User: What is the target, and where does the binder sit?

Expert: It is a cupin domain-containing protein from Actinomycetes, possibly a single domain of it. The binder, a nanobody, lies across strand residues and neighbouring loops, including both ends of the target chain. All structures and outcomes here come from a prediction model, so real binding may differ.

User: Here are the sequences, numbered sequentially rather than by an antibody scheme.

Target: MYTVAQTGEDGPAAAVMHYLPGAKAPSHLHPGFELIYALSGELETDDGVYAAGSLLVMPPNSVHAPRSPKGCVGLVVWERPVQVV

Starting nanobody: QVQLVESGGGSVQAGGSLRLSCAASGSTFSIFTMGWFRQAPGKEREGVAALIIPFRSTYYANSVKGRFTVSLDNAKNTVYLQMNSLKPEDTALYYCAASLLPGTSSLKESYYQYWGQGTQVTVSA

Predicted structure:
Amino acid sequence: MYTVAQTGEDGPAAAVMHYLPGAKAPSHLHPGFELIYALSGELETDDGVYAAGSLLVMPPNSVHAPRSPKGCVGLVVWERPVQVV
Amino acid sequence: QVQLVESGGGSVQAGGSLRLSCAASGSTFSIFTMGWFRQAPGKEREGVAALIIPFRSTYYANSVKGRFTVSLDNAKNTVYLQMNSLKPEDTALYYCAASLLPGTSSLKESYYQYWGQGTQVTVSA
Repeated sequence: MYTVAQTGEDGPAAAVMHYLPGAKAPSHLHPGFELIYALSGELETDDGVYAAGSLLVMPPNSVHAPRSPKGCVGLVVWERPVQVV
Repeated sequence: QVQLVESGGGSVQAGGSLRLSCAASGSTFSIFTMGWFRQAPGKEREGVAALIIPFRSTYYANSVKGRFTVSLDNAKNTVYLQMNSLKPEDTALYYCAASLLPGTSSLKESYYQYWGQGTQVTVSA
């Protein structure tokens, strides 16, 4: 388990995300901003495929269910904890 | 392949304590929530405790608040459930679970993608 940074119960927080090949996150709502900077591999969402060098910004009240068929590594910043919907 | 391995279960008299451990082995991957669930014979599995790692938030079922504590040892990559003031109704098979998400509603089974095989806790009257 890897945790890059922790600031408090309500956020913000940051981590390095290691998604194994085939990973799928449940659909979730972002009460705050979420930033994902892809370092390797690919992250897939309904909006596209994000390879290394991509920055994905999820605004407040957005919903997505990201997946990574080939696996990926990214830097993630959460302004707030997410909510599974 | 990811494996979650629980340990530390056993038998204890009412009022006693046990500490369960959950270690992740296999591939390096990110776990952002660790949860503990339990299932008594003939009952549905229920969420007991959870730790939201990036936010250091903890959640507990009402039946265990004040008695159980979830914690993380980063050096050992191990999550613990400290169970104090144990009661016969705490008797169950205890499961460790892991989620790719750091979020609320963490006592629901649907939140978790990876599960251990369970460790038995038996509390005698």

The first trial combines F29M and S30N in CDR1 with Q113R in CDR3. F29 touches target L20, S30 hydrogen-bonds to the target backbone at V16 and H18, and Q113 meets target P26. What happens?

Expert: The variant underperforms the start by a wide margin in silico. The model cannot place it reliably, and no individual swap can be blamed. The start remains the parent sequence, the best so far, on which the next trial builds.

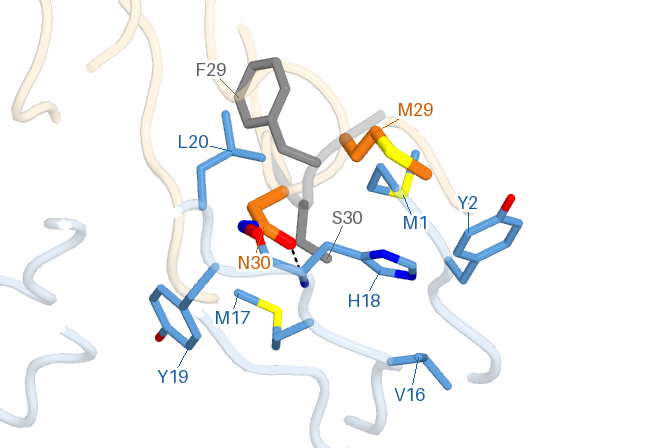
S30N and F29M near target V16, H18 and L20, with old side chains gray, new ones orange and target residues blue. The close-ups each come from a single predicted structure, whose polar contacts are dashed; the text goes by what most predictions agree on, which may be fewer bonds.

User: What about F29S, with L107S and K108S in CDR3? Only F29 has a steady contact, with target L20.

Expert: This also underperforms badly in silico, with no dependable placement. Serine may be too small to cover L20, though the other swaps could matter by changing CDR3's shape.

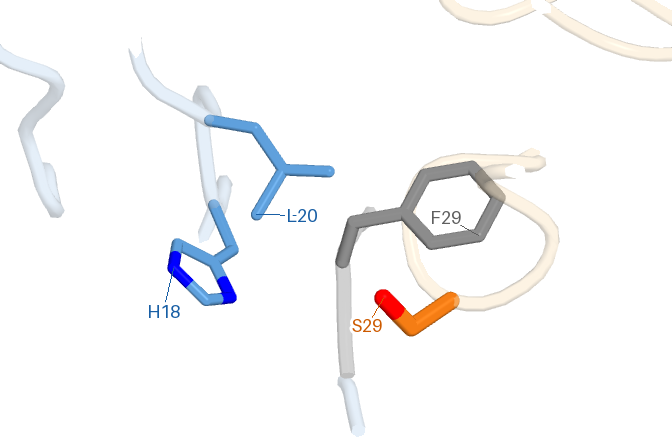
F29S beside target H18 and L20.

User: Next come F32M in CDR1, and L100Y and Y111L in CDR3. F32 contacts target A15, M17 and W78, L100 target Y19, and Y111 target V84.

Expert: Together they outperform the parent sequence in silico, and all carry forward. M32 and L111 keep their partners. Y100 retains target Y19, reaches A23 and hydrogen-bonds to the L20 backbone, while binder I53 and F55 lose backbone hydrogen bonds to target Q6 and E9, respectively. Tyrosine's ring and hydroxyl plausibly suit this spot, but the credit belongs to the group.

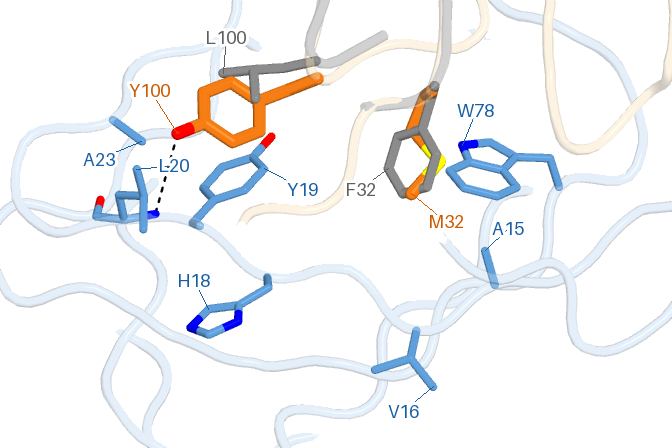
F32M and L100Y among target A15, Y19, L20, A23 and W78.

User: How does R56K fare? This CDR2 arginine rests against target Q6.

Expert: In silico, it underperforms. Lysine still touches Q6, but binder F29 moves from target L20 to Y2, and binder S30 loses target V16 and M17. Positive charge alone seems insufficient to replace arginine.

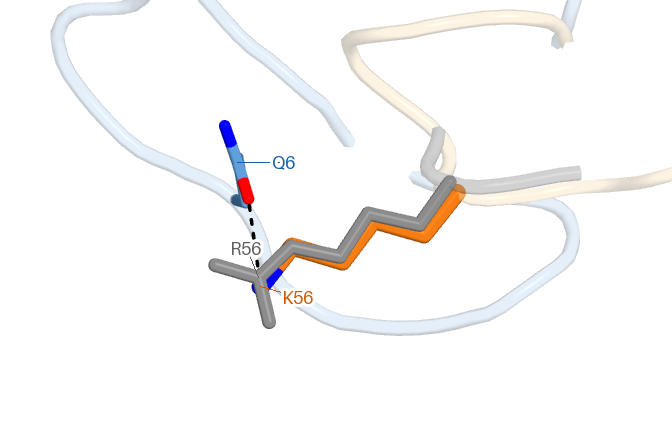
R56K next to target Q6.

User: And F55D? This CDR2 ring nestles among target D10, G11, A13, W78, R80 and P81, and its backbone hydrogen-bonds to Q6.

Expert: It underperforms heavily in silico. The nanobody shifts, leaving D55 against target T7 and hydrogen-bonded to the G8 backbone. A small, charged group probably cannot replace a ring against the nonpolar surfaces of W78 and P81.

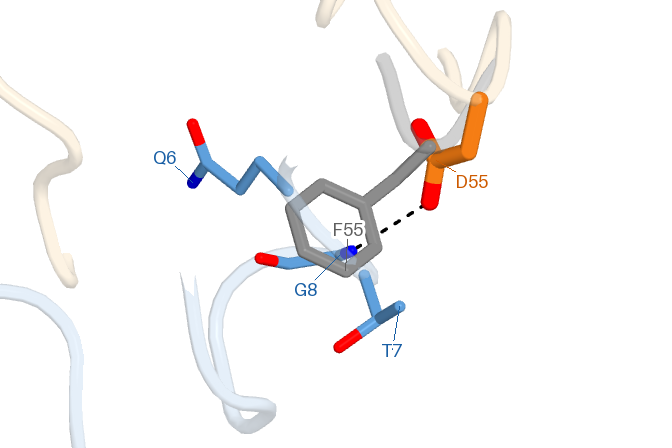
F55D with target Q6, T7 and G8, the parent overlaid on the variant's pose.

User: Take I53F and R56N in CDR2, plus L101A in CDR3. I53 touches target M1, R56 target Q6, and L101 target A25, P26, H28 and V82.

Expert: The combination greatly underperforms in silico, and its position is uncertain. Alanine may leave leucine's hollow underfilled, although the CDR2 swaps could contribute.

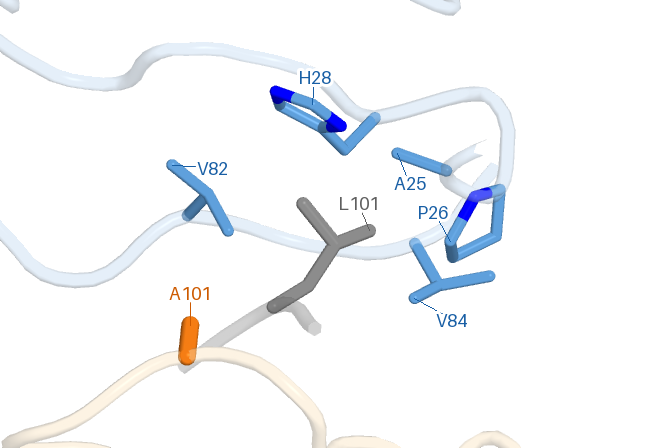
L101A amid target A25, P26, H28 and V82.

User: What does S30D do? The serine lies against target M17 and H18, hydrogen-bonding to the V16 and H18 backbone.

Expert: The in silico result is severe underperformance. D30 keeps only target H18, and binder F29 and Y100 lose their contacts with target L20. This strand edge likely favors a small hydroxyl, which can donate a hydrogen bond where a carboxylate cannot.

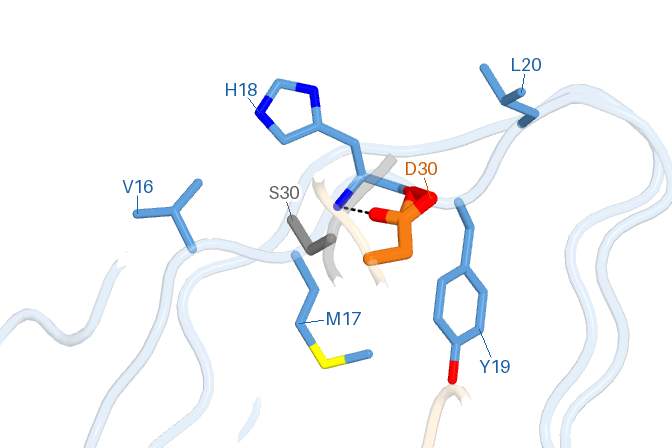
S30D along target V16, M17 and H18.

User: Consider I53L, S57T and L101S. I53 meets target M1, S57 in CDR2 hydrogen-bonds to the target's E9 backbone, and L101 sits between target P26 and V82.

Expert: They underperform sharply in silico, without a trustworthy binding position. The first two swaps are conservative, so I suspect the small, polar serine at 101, but this trial cannot isolate it.

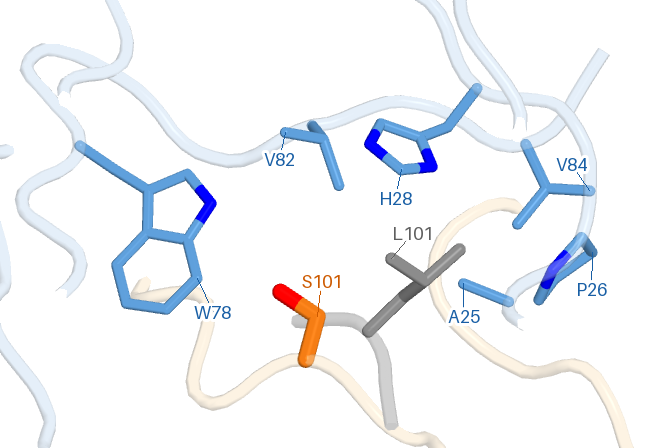
L101S near target A25, P26, H28 and V82.

User: What if R56, beside target Q6, changes through R56Y?

Expert: Tyrosine underperforms arginine in silico. It still contacts Q6, so the contacts offer no explanation.

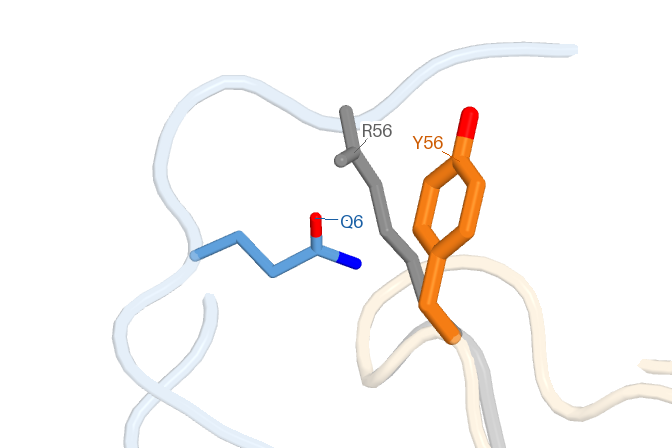
R56Y alongside target Q6.

User: How about P54F, F55Y and L101N? P54 in CDR2 touches target W78, F55 lies by target W78 and P81, and L101 by target P26 and V82.

Expert: This set underperforms by a long way in silico, and no clear arrangement emerges. Losing proline may loosen CDR2, while the other swaps bring polar groups to largely nonpolar contacts.

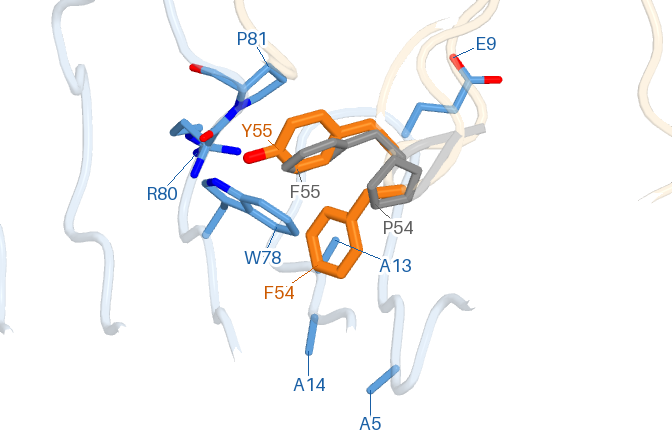
F55Y and P54F near target A13, W78 and P81, the variant overlaid on the parent's pose.

User: Now F55L alone, replacing the ring that spans target D10, G11, W78 and P81?

Expert: In silico, leucine underperforms drastically, and the model finds no convincing placement. Being hydrophobic is apparently not enough here; the broad, flat shape of phenylalanine probably matters.

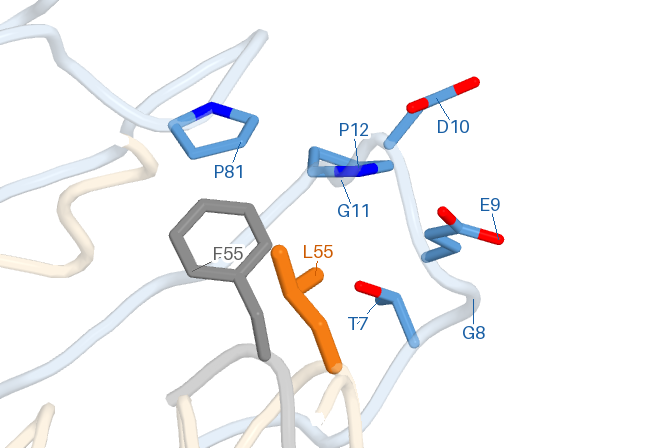
F55L by target E9, D10, G11 and P81.

User: What of S57Y, L101F and Y114H? S57 hydrogen-bonds to the target's E9 backbone, L101 contacts target A25, P26, H28 and V82, and Y114 in CDR3 grazes target L20.

Expert: The trio strongly underperforms in silico and cannot be positioned with confidence. The added bulk at 57 or 101 might crowd the interface, though neither is tested alone.

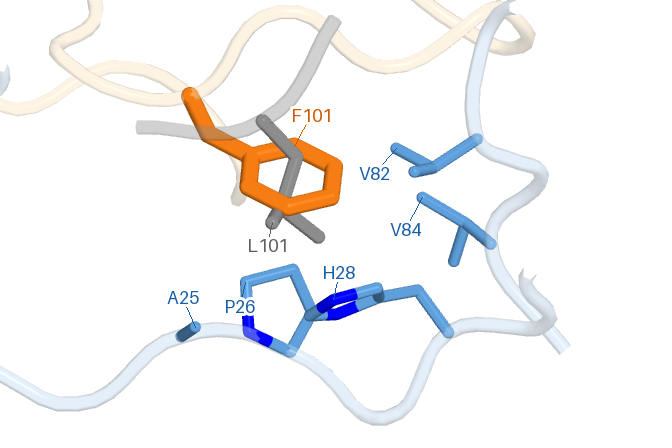
L101F among target A25, P26, H28 and V82.

User: And G103S? This CDR3 glycine only brushes target V82.

Expert: It outperforms in silico and joins the parent sequence. S103 rests against V82 and hydrogen-bonds to its backbone, while binder T104 gives up its side-chain bond there. Binder S105 also gains contact with target V84, including a hydrogen bond to its backbone. Serine may both steady the loop and align it with the target's tail.

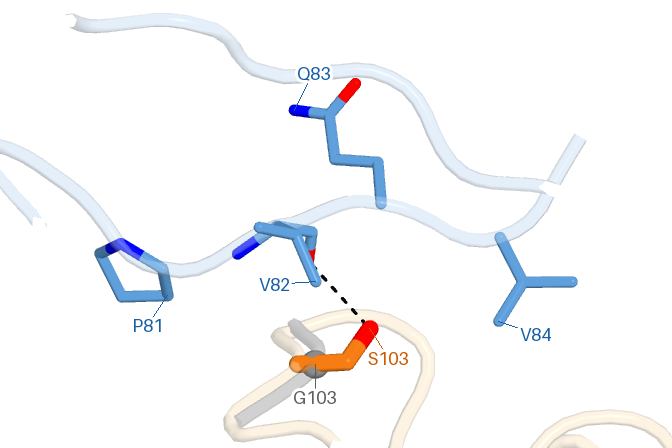
G103S beside target P81, V82, Q83 and V84.

User: Next are F29W, Y100S and S110A. F29 touches target L20, Y100 meets target Y19, A23 and the L20 backbone, and S110 in CDR3 skims target P26 and V84.

Expert: These fall far behind, underperforming the parent sequence in silico. W29 lies against target H18 instead, S100 makes only glancing contacts, A110 changes little, and binder S30 loses much of its hold on the strand. Either the larger ring at 29 or the missing ring at 100 could be responsible.

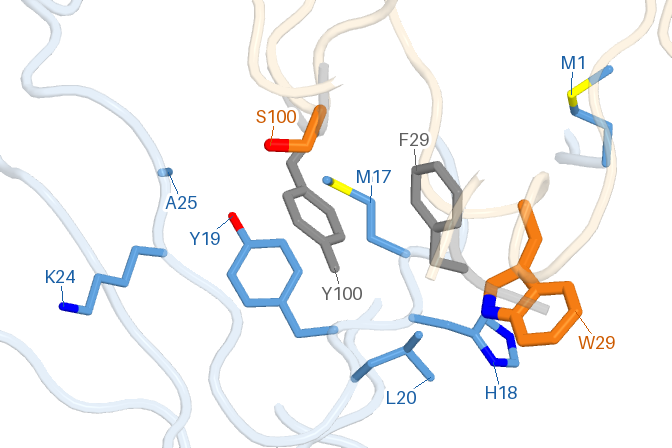
Y100S and F29W around target H18, Y19, L20 and A25.

User: What happens with I53Q, R56Q and Y100M? I53 contacts target M1, R56 target Q6, and Y100 target Y19, L20 and A23.

Expert: They underperform by a large margin in silico. Q53 and Q56 gain hydrogen bonds to target T3 and Q6, but M100, lying against target Y19 and A25, lacks tyrosine's bond to L20. Binder F29 and S30 lose contacts too. The new bonds seemingly cannot offset losses along the strand.

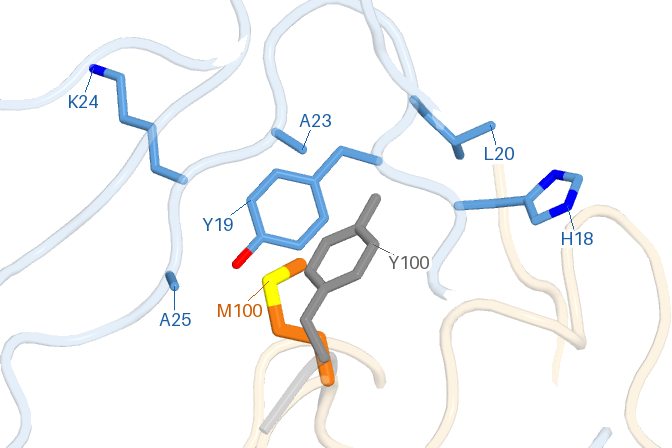
Y100M near target Y19, L20, A23 and A25.

User: Suppose CDR2 takes P54Q, F55N and R56Q. P54 touches target W78, F55 the target's E9 to A13 stretch plus W78, R80 and P81, and R56 target Q6.

Expert: That underperforms in silico, though less than the single F55 swaps. Q54 meets target A13 and hydrogen-bonds to the A14 backbone, while N55 and Q56 make only faint contact. Binder I52 and P102 pick up target P81 and A13, perhaps partly compensating for the missing ring.

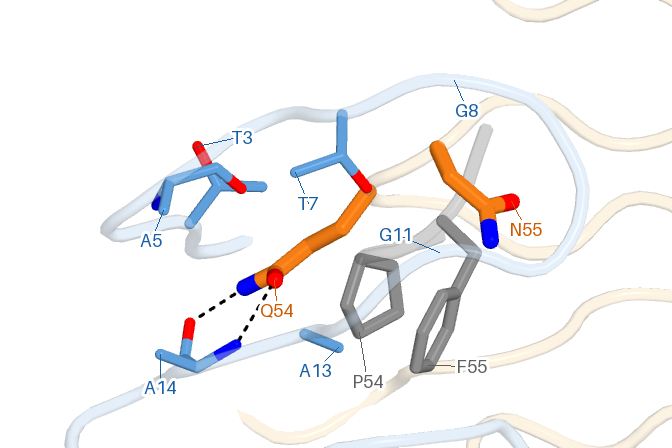
F55N and P54Q near target T7, G8, A13 and A14.

User: How do S30M, M32Y and F55W compare? S30 bonds to the target's V16 and H18 backbone, M32 contacts target A15, M17 and W78, and F55 lies by target W78 and P81.

Expert: In silico they underperform markedly, ending far below the parent sequence. Y32 keeps its partners, and W55 keeps many while hydrogen-bonding to the target's G11 backbone. M30 trades the strand hydrogen bonds for contact with target L20, and binder P54 loses target W78. Losing serine is a plausible cause, given S30D, but the larger rings may contribute.

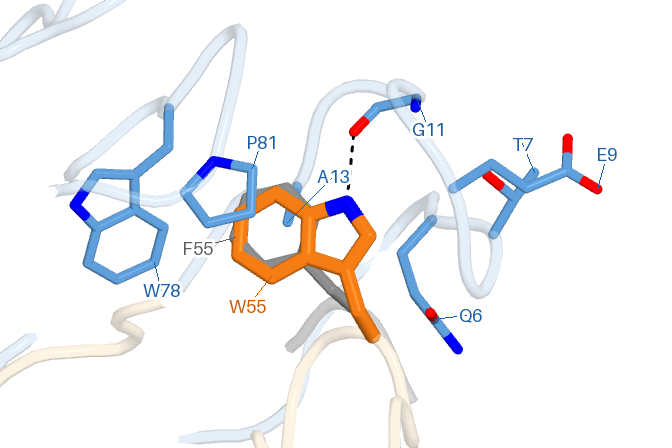
F55W among target E9, G11, A13, W78 and P81.

User: And L101A by itself, where leucine touches target A25, P26, H28 and V82?

Expert: It underperforms steeply in silico. Alanine reaches only P26, and binder F29, S30 and Y100 lose contacts along the target strand. Leucine probably anchors CDR3 by bridging P26 and V82, consistent with the earlier combinations that replace it.

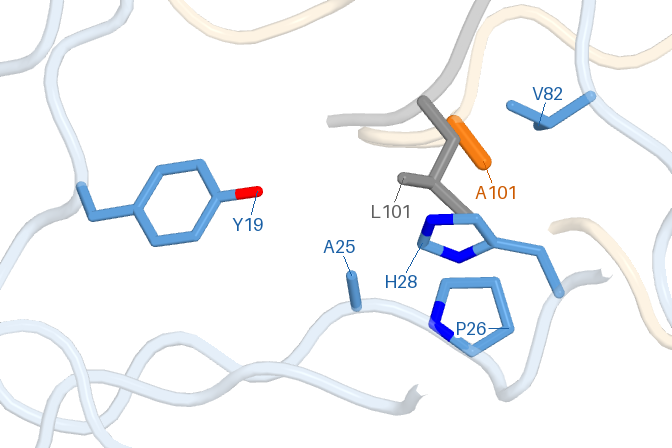
L101A with target A25, P26, H28 and V82.

User: Which design comes out best, and what does this target want?

Expert: The best carries F32M, L100Y, G103S and Y111L. It far outperforms the start in silico, with a confidently predicted interface.

Final nanobody: QVQLVESGGGSVQAGGSLRLSCAASGSTFSIMTMGWFRQAPGKEREGVAALIIPFRSTYYANSVKGRFTVSLDNAKNTVYLQMNSLKPEDTALYYCAASYLPSTSSLKESLYQYWGQGTQVTVSA

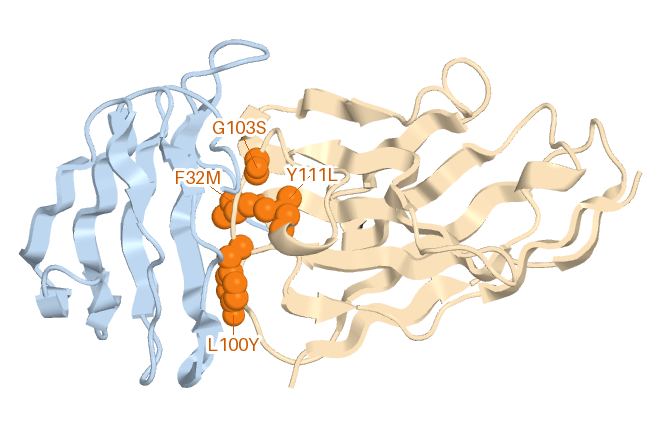
The final complex, with the target pale blue, the binder pale orange and side chains that differ from the start as orange spheres.

The predictions favor phenylalanine at binder position 55 against target W78 and P81, and leucine at 101 between target P26 and V82. They favor serines at 30 and 103, hydrogen-bonding to the target backbone at V16 and H18, and at V82, respectively. At 56, arginine is preferred over lysine or tyrosine. Methionine at 32, tyrosine at 100 and leucine at 111 are supported only as a set.

For predicted binding, avoid aspartate at 30 or 55, leucine at 55 and alanine at 101. Keeping F29 against target L20 also looks prudent, although it is never swapped alone.